Replacements in a nanobody against a Nitrospinota DUF4325 protein

The surface covered by the nanobody was a largely helical face of a DUF4325 domain-containing protein from Nitrospinota, bordered by a few strands. All structures and binding effects described here were computed, and none was measured.

Target sequence: MKIKLAEVIGEQLASIDDGKKLFDLLMPVMKEKQNAVLDLSGVKTLLTPFLHGGIGPLFDFYDKGMIMARLSIANASAEQLKKINEYIDNTDRRDTQSTHREIMEDLFDEDDLNDLGM

Starting nanobody: QVQLVESGGGLVQAGGSLRLSCAASGRTDNIDISGWFRQAPGKEREFVAVVYVIYGSTDYAHSVKGRFTISRDNAKNTVYLQMNSLKPEDTAVYYCAVRRLQDDGTFYAYWGQGTQVTVSS

Predicted structure:
């Protein structure tokens, strides 16, 4: 599922309320063990409150490894990527020991990837 | 569209070190995850280490944490596995794998052919 943030939410991604719109899109994807691509084309502003509303609540249900495996980033500037990476690194308080073997095996499962490309 | 070639395997005594390399060629843009797996004879393939290329984060199987280090050279499209304090239990064929975001927005996985690591007592 490709989510063009500037078109779906807006070019100024600065508020927790706008972040909650992203969370509402991502939660079904995570529950169904599917992949999402956040497309930052056209995004002019990306601030931490948006990430806190959109990505932060996922940590209540999934560890960092699951989130990084299911959530890919496209067309982001180096500065935008740095901000997202810093947010994820600072938000996951758990040790990475919670990474599950099933998640790692799913990352490279050709059958699941091919099914998604139907 | 991505070819992976592992190297650096061999025979080493317990307590020793090896560095594995995995060179990617072909369509190497949009590789978002790279990892190492291993398979001992008669056992299922198991996860060893991963680097989330976009995020820069790494993770490891519990059995290798603190002994193995995964890293990536983006300029060379090469991922490494530094293996220290090797044990006989680490004896396996080691495979690298990458996940690439395709132009149509789907993901596809590519695997190397593997390199043998043998750790003797």
């Amino acid at each position: 599922m490709k989510i063009k943030l500037a078109e779906v939410i807006g070019e100024q991604l600065a508020s927790i309320d706008d972040g909650k719109k992203l969370f509402d899109l991502l939660m079904p994807v995570m529950k169904e063990k599917q992949n999402a691509v956040l497309d930052l084309s056209g995004v002019k502003t990306l601030l931490t409150p948006f990430l806190h509303g959109g990505i932060g609540p996922l940590f209540d249900f999934y560890d960092k490894g699951m989130i990084m495996a299911r959530l890919s980033i496209a067309n982001a500037s180096a500065e935008q990527l740095k901000k997202i990476n810093e947010y994820i690194d600072n938000t996951d308080r758990r040790d990475t020991q919670s990474t599950h073997r099933e998640i790692m095996e799913d990352l490279f499962d050709e059958d699941d990837l091919n099914d998604l490309g139907m | 569209q991505v070819q992976l070639v592992e190297s650096g395997g061999g025979l080493v005594q317990a307590g020793g070190s090896l560095r594995l390399s995995c060179a990617a060629s072909g369509r190497t843009d949009n590789i978002d995850i790279s990892g190492w797996f291993r398979q001992a004879p008669g056992k299922e393939r198991e996860f060893v280490a991963v680097v989330y290329v976009i995020y820069g984060s790494t993770d490891y199987a519990h059995s290798v944490k603190g002994r193995f280090t995964i890293s990536r050279d983006n300029a060379k499209n090469t991922v490494y596995l530094q293996m220290n304090s090797l044990k006989p239990e680490d004896t396996a064929v080691y495979y690298c794998a990458v996940r690439r975001l395709q132009d149509d927005g789907t993901f596809y996985a590519y695997w190397g052919q593997g390199t043998q690591v043998t750790v003797s007592s």

Numbering runs sequentially along each chain, without an antibody scheme. At the start, the binder's CDR2 lay across target Met68, Ile73 and Ile88, its framework covered Met104 and Phe108, and CDR3 reached from Phe108 to Asn35 and Val37. Each step altered the parent, the best design so far. Replaced residues are always the binder's, and their contact partners the target's.

Step 1 was Y55F+F107W. Predicted effect on target engagement: reduced relative to the parent. Tyr55 in CDR2 had packed against Met68, Asn85 and Ile88 and hydrogen-bonded to the Leu71 backbone, while Phe107 in CDR3 lay on Asn35 and Ser72. One ring lost its hydroxyl and the other grew, but no reliable pose emerged to explain the result.

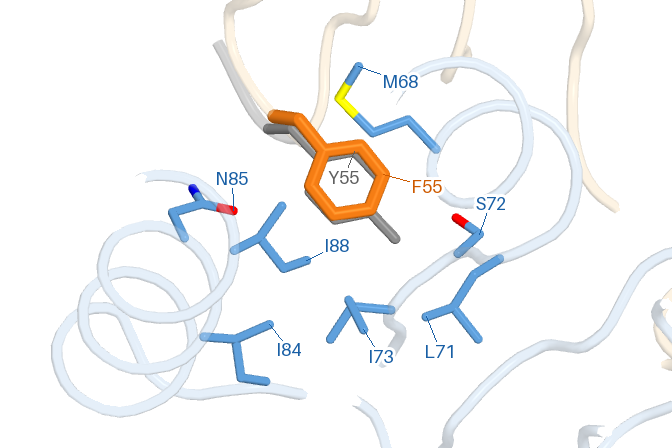
Y55F near target Met68, Leu71 and Ile88, with the old side chain gray, the new one orange and target residues blue. The close-ups each come from a single predicted structure, whose polar contacts are dashed; a bond that most other predictions lack is treated as absent in the text.

In step 2, the affinity of G105L+Y108L was estimated to be lower than the parent's. In CDR3, Gly105 had no steady partner and Tyr108 only grazed Leu113. The variant could not be placed confidently, and such sparse contacts offered no explanation.

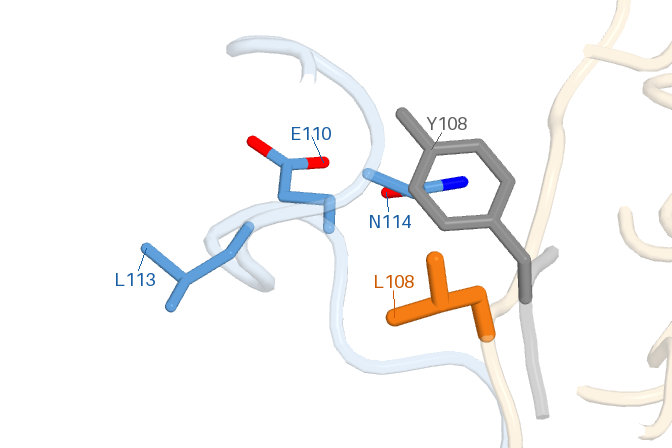
Y108L near target Glu110, Leu113 and Asn114.

With D59T+A97V+F107W in step 3, affinity was predicted to decrease. Asp59 in CDR2 had hydrogen-bonded to Thr99, and Ala97 in CDR3 had touched Phe108. Threonine removed a charge while the other replacements added bulk. The pose was uncertain, and their effects could not be separated.

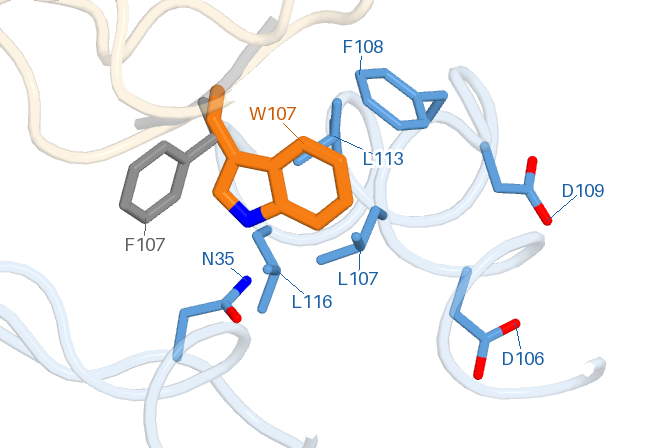
F107W laid onto the earlier pose, near target Asn35, Leu107 and Phe108.

Modelled binding after Y55F+D59T+F107W in step 4: reduced. This combination removed both the hydroxyl near Leu71 and the carboxylate near Thr99, and again gave no dependable pose. Step 1 had already lost ground without D59T.

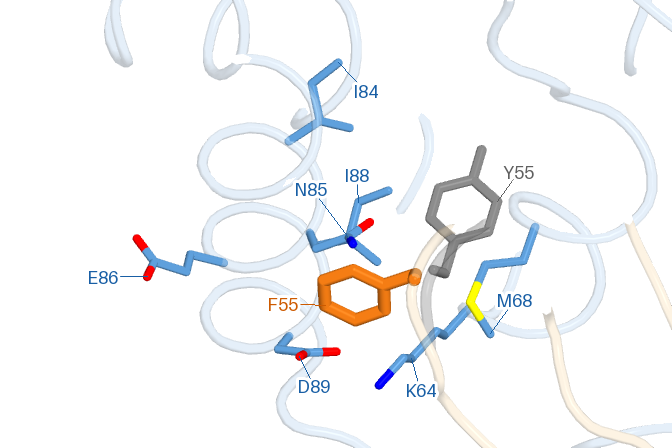
Y55F laid onto the earlier pose, near target Met68, Asn85 and Ile88.

In step 5, R99P+G105Y+Y108F was expected to weaken the complex. Arg99 in CDR3 had hydrogen-bonded to the Ala69 backbone and packed against target Leu107 and Phe108. Proline lacks that reach and donates no hydrogen bond, a plausible cost, although the binding mode was unresolved.

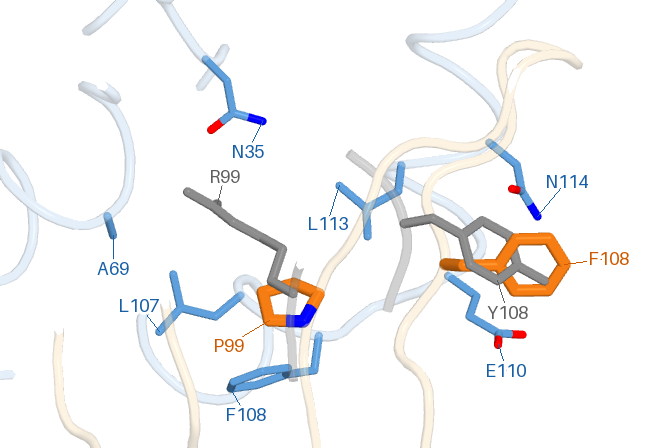
R99P+Y108F laid onto the earlier pose, near target Ala69, Leu107, Phe108 and Leu113.

Step 6 was I33W+Y55L+Y108Q. Computed effect on engagement: reduced. Ile33 in CDR1 had rested on Phe108, where tryptophan may have been too large, and leucine took away the ring beside Met68 and Ile88. No trustworthy pose was available to check either idea.

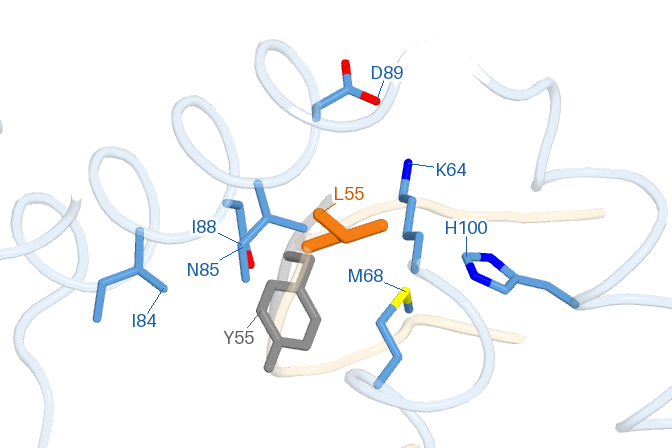
Y55L near target Met68, Asn85 and Ile88.

In step 7, the affinity of Y55F+D59N+R99K+G105A was estimated to fall below the parent's. Each replacement was conservative, but together they altered the groups bonding to Leu71, Thr99 and Ala69. Lysine, for instance, keeps arginine's charge with fewer hydrogen-bond donors. The variant's placement remained uncertain.

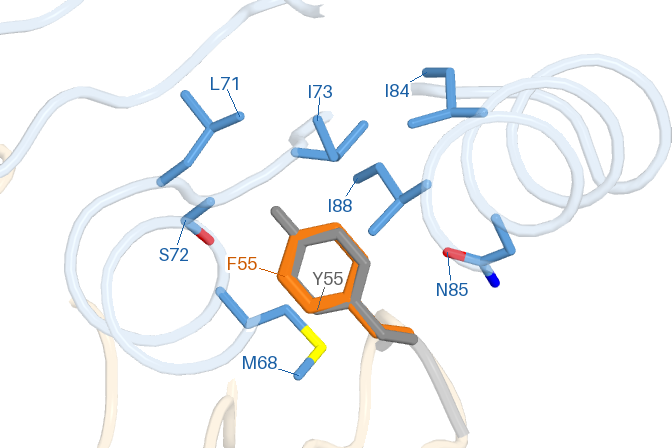
Y55F near target Leu71, Ile73 and Ile88.

With D32Q+S57K+L101I+F107W in step 8, affinity was predicted to increase, and this became the parent. In CDR1, Asp32 had bonded to Ser72, whereas the longer, neutral Gln32 bonded to the backbone of Met68 and Ala69. In CDR2, Lys57 kept serine's packing on Met68 and turned its hydrogen bond to Asp89 into a salt bridge. In CDR3, Ile101 touched Asn35 instead of Val37, and Trp107 lay on target Leu107 and Glu110 instead of Asn35 and Ser72.

Elsewhere, binder Arg99 gained hydrogen bonds to Asn35 and the Leu107 backbone but neared the like-charged Arg70, and binder Ile54 lost its backbone bond to Asn85. Better polar pairing may have helped, though no replacement was isolated.

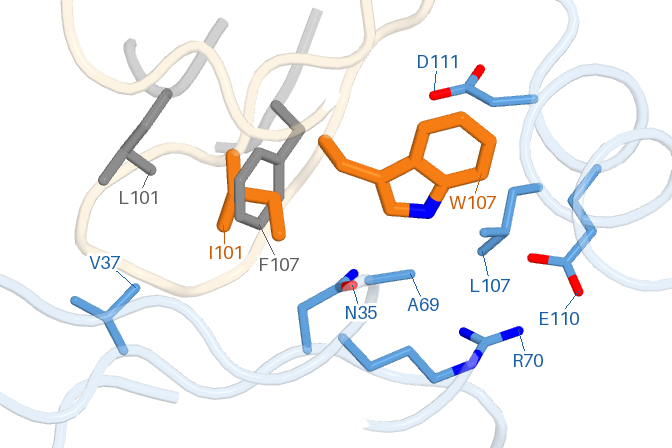
F107W+L101I near target Asn35, Val37, Leu107 and Glu110.

Modelled binding after Y52W+Y55R+D59G+G105S in step 9: sharply reduced. Tyr52 in CDR2 had fitted against Gly65, Met68, Ala69 and Met104, and Asp59 had bonded to His100 in this parent. The variant had no convincing pose. Enlarging one ring, putting a charge by the nonpolar Ile73 and Ile88, and removing the carboxylate could each have contributed.

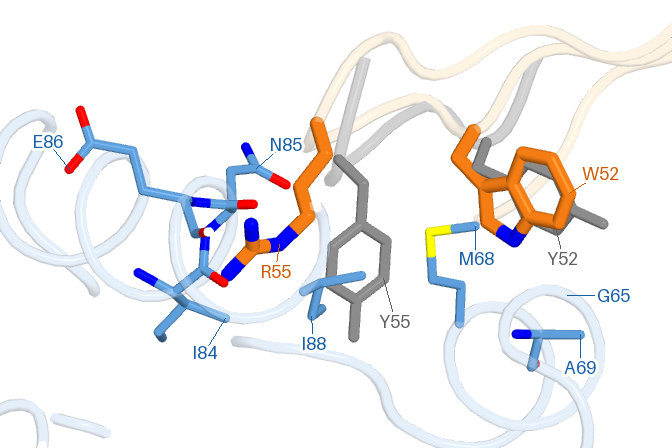
Y52W+Y55R laid onto the earlier pose, near target Gly65, Met68, Ala69 and Ile88.

In step 10, R99E+Y108D was expected to weaken the complex greatly. Binder Tyr108 had only brushed Leu116, but glutamate could not donate Arg99's hydrogen bonds to the Ala69 and Leu107 backbones. Two new negative charges near an acidic target helix may also have hurt, though the pose was unreliable.

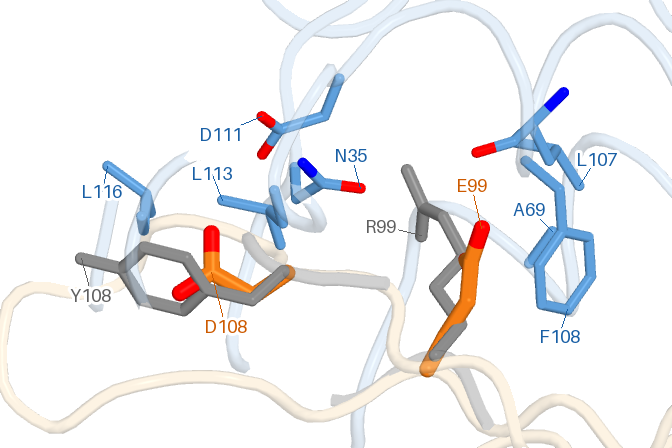
R99E+Y108D laid onto the earlier pose, near target Ala69, Leu107, Asp111 and Leu116.

Step 11 was I54L+D59G. Predicted effect on engagement: greatly reduced. Ile54 in CDR2 had packed on Ser72 and Ile73. Leucine shifted the branch point, while glycine removed the side chain meeting His100. With no settled pose, either could have been responsible.

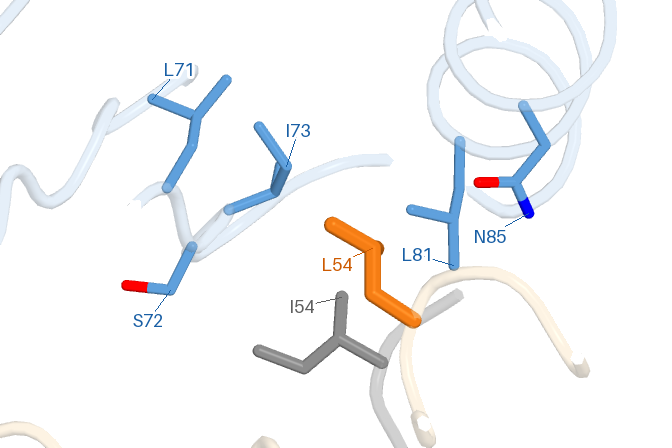
I54L near target Ser72, Ile73 and Asn85.

In step 12, the affinity of Y52F+Y55G+A97T+D103E was estimated to be far below the parent's. Glycine stripped away the ring covering Met68, Ile73 and Ile88, probably a substantial loss. However, Tyr52 also lost its hydroxyl, a polar group arrived beside Phe108, and CDR3's Asp103, salt-bridged to Lys2, was lengthened. No credible pose resulted.

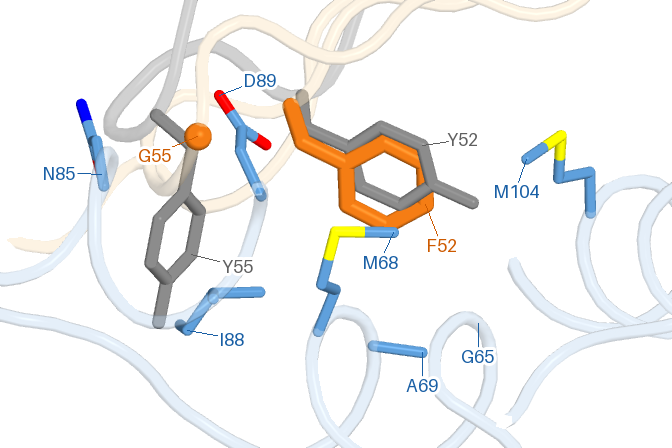
Y52F+Y55G near target Gly65, Met68, Ile88 and Met104.

With I33Y+D59S+A109V in step 13, affinity was predicted to drop steeply. Binder Ile33 and Ala109, the latter in CDR3, had both touched Phe108, so enlarging them may have crowded it. The carboxylate facing His100 also disappeared, and the complex could not be modelled confidently.

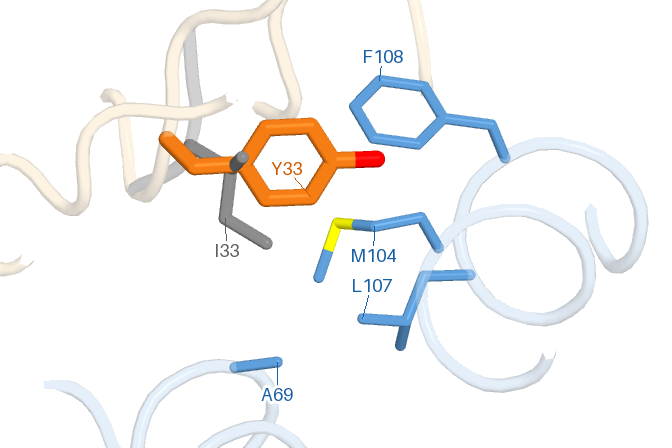
I33Y laid onto the earlier pose, near target Ala69, Met104 and Phe108.

Modelled binding after Y52R+I54P+D103G+W107F in step 14: much reduced. The replacements put a charge beside Met68, constrained the CDR2 backbone, removed the salt bridge to Lys2 and shrank the ring on target Leu107. The uncertain pose singled out none of these.

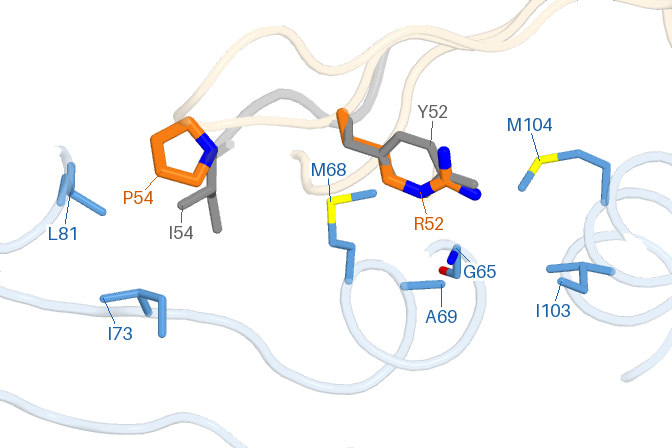
I54P+Y52R laid onto the earlier pose, near target Met68, Ala69, Ile73 and Met104.

In step 15, G105E+Y108F was expected to weaken the complex markedly. Gly105 had made a backbone hydrogen bond to Asn35, and Tyr108 had scarcely met Leu116. No firm pose was obtained, and these contacts did not explain so large a loss.

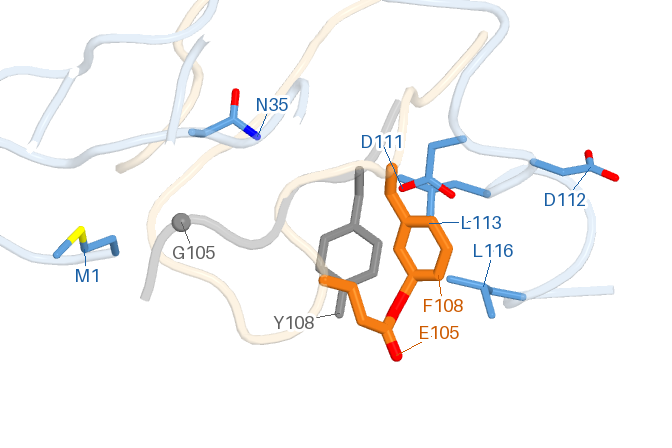
G105E+Y108F laid onto the earlier pose, near target Asn35, Asp111 and Leu116.

Step 16 was Y55F+A97V+G105D. Predicted effect on engagement: improved, and all three were carried forward. Phe55 gave up tyrosine's hydrogen bonds to Leu71 and Asn85 but packed on Met68, Leu71, Ile73 and Ile88, a patch suited to a nonpolar ring. Val97 kept alanine's contact with Phe108. Asp105 lost the bond to Asn35 and only skimmed Lys2.

Binder Trp107 gained packing on Ala36, Arg70 and Leu71, while three contacts lapsed: Gln32 packing on Ala69, Tyr52 packing on Gly65, and Arg99 bonding to the Leu107 backbone. Y55F and A97V had both appeared in losing variants, so their value seemed to depend on the surrounding sequence.

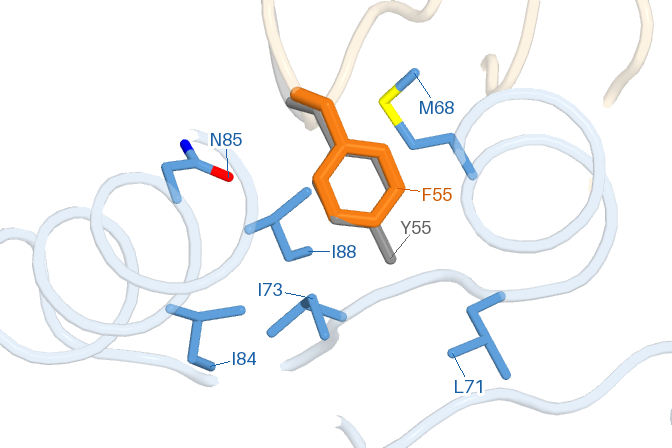
Y55F near target Met68, Leu71, Ile73 and Ile88.

In step 17, the affinity of V50L+G56I was estimated to exceed the parent's, and both CDR2 replacements were kept. Leu50 packed on Met104 as valine had, while binder Tyr52 lost that contact. Ile56 lightly touched Asn85, where glycine had had no steady partner, and Ile54 regained its backbone bond to Asn85. A fuller fit on Met104 or a steadier loop might explain the gain.

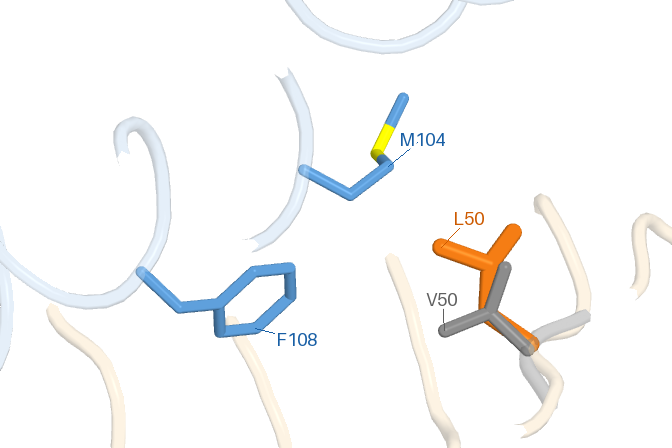
V50L near target Met104 and Phe108.

With F55D+I56Y in step 18, affinity was predicted to decrease sharply. Aspartate put a short, charged side chain where phenylalanine had covered Met68, Leu71, Ile73 and Ile88. That mismatch seemed the likelier cause, but tyrosine also added bulk near Asn85, and the pose was doubtful.

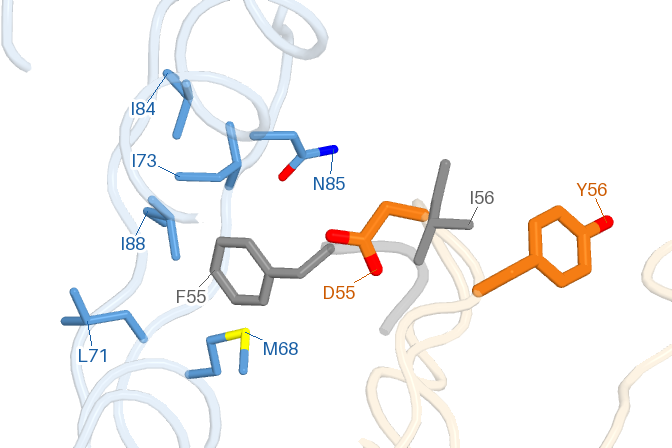
F55D+I56Y laid onto the earlier pose, near target Met68, Leu71, Ile73 and Ile88.

The best design overall came from step 17 and carried D32Q+V50L+Y55F+G56I+S57K+A97V+L101I+G105D+F107W. It was predicted to bind far better than the start, with moderate confidence in its interface.

Final nanobody: QVQLVESGGGLVQAGGSLRLSCAASGRTDNIQISGWFRQAPGKEREFVALVYVIFIKTDYAHSVKGRFTISRDNAKNTVYLQMNSLKPEDTAVYYCVVRRIQDDDTWYAYWGQGTQVTVSS

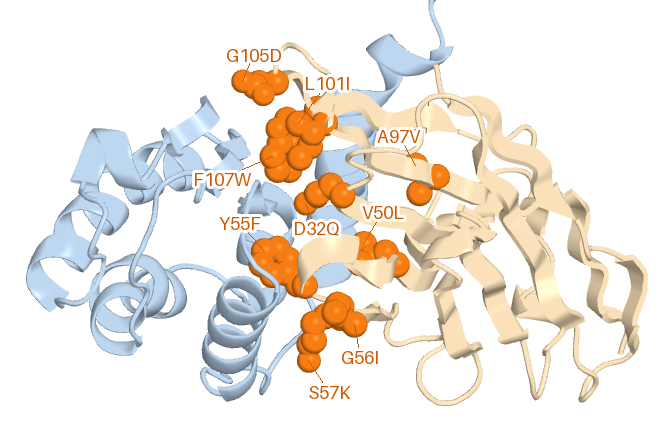
The final complex, with the target pale blue, the binder pale orange and side chains differing from the start as orange spheres.

The predictions favored nonpolar cover for two target patches. One, formed by Met68, Leu71, Ile73 and Ile88, took an aromatic ring at binder position 55, flanked by Tyr52 and Ile54. The other, Met104 and Phe108, took modest aliphatic side chains at binder positions 33, 50, 97 and 109, alongside framework Phe37, Phe47 and Trp111. Binder Trp107 finally spread over target Asn35 to Val37 and Arg70 to Ser72.

Around these patches, the predictions favored matched polar partners: binder Gln32 and Arg99 donating to the backbone at Ala69, Lys57 paired with Asp89, Arg99 with Asp111, and Asp59 with His100. They disfavored variants with a charged or missing side chain at binder position 55, a large ring at 33, or any tested replacement of Tyr52, Ile54, Asp59, Arg99, Asp103 or Tyr108. Since replacements always came in groups, these preferences remained inferences.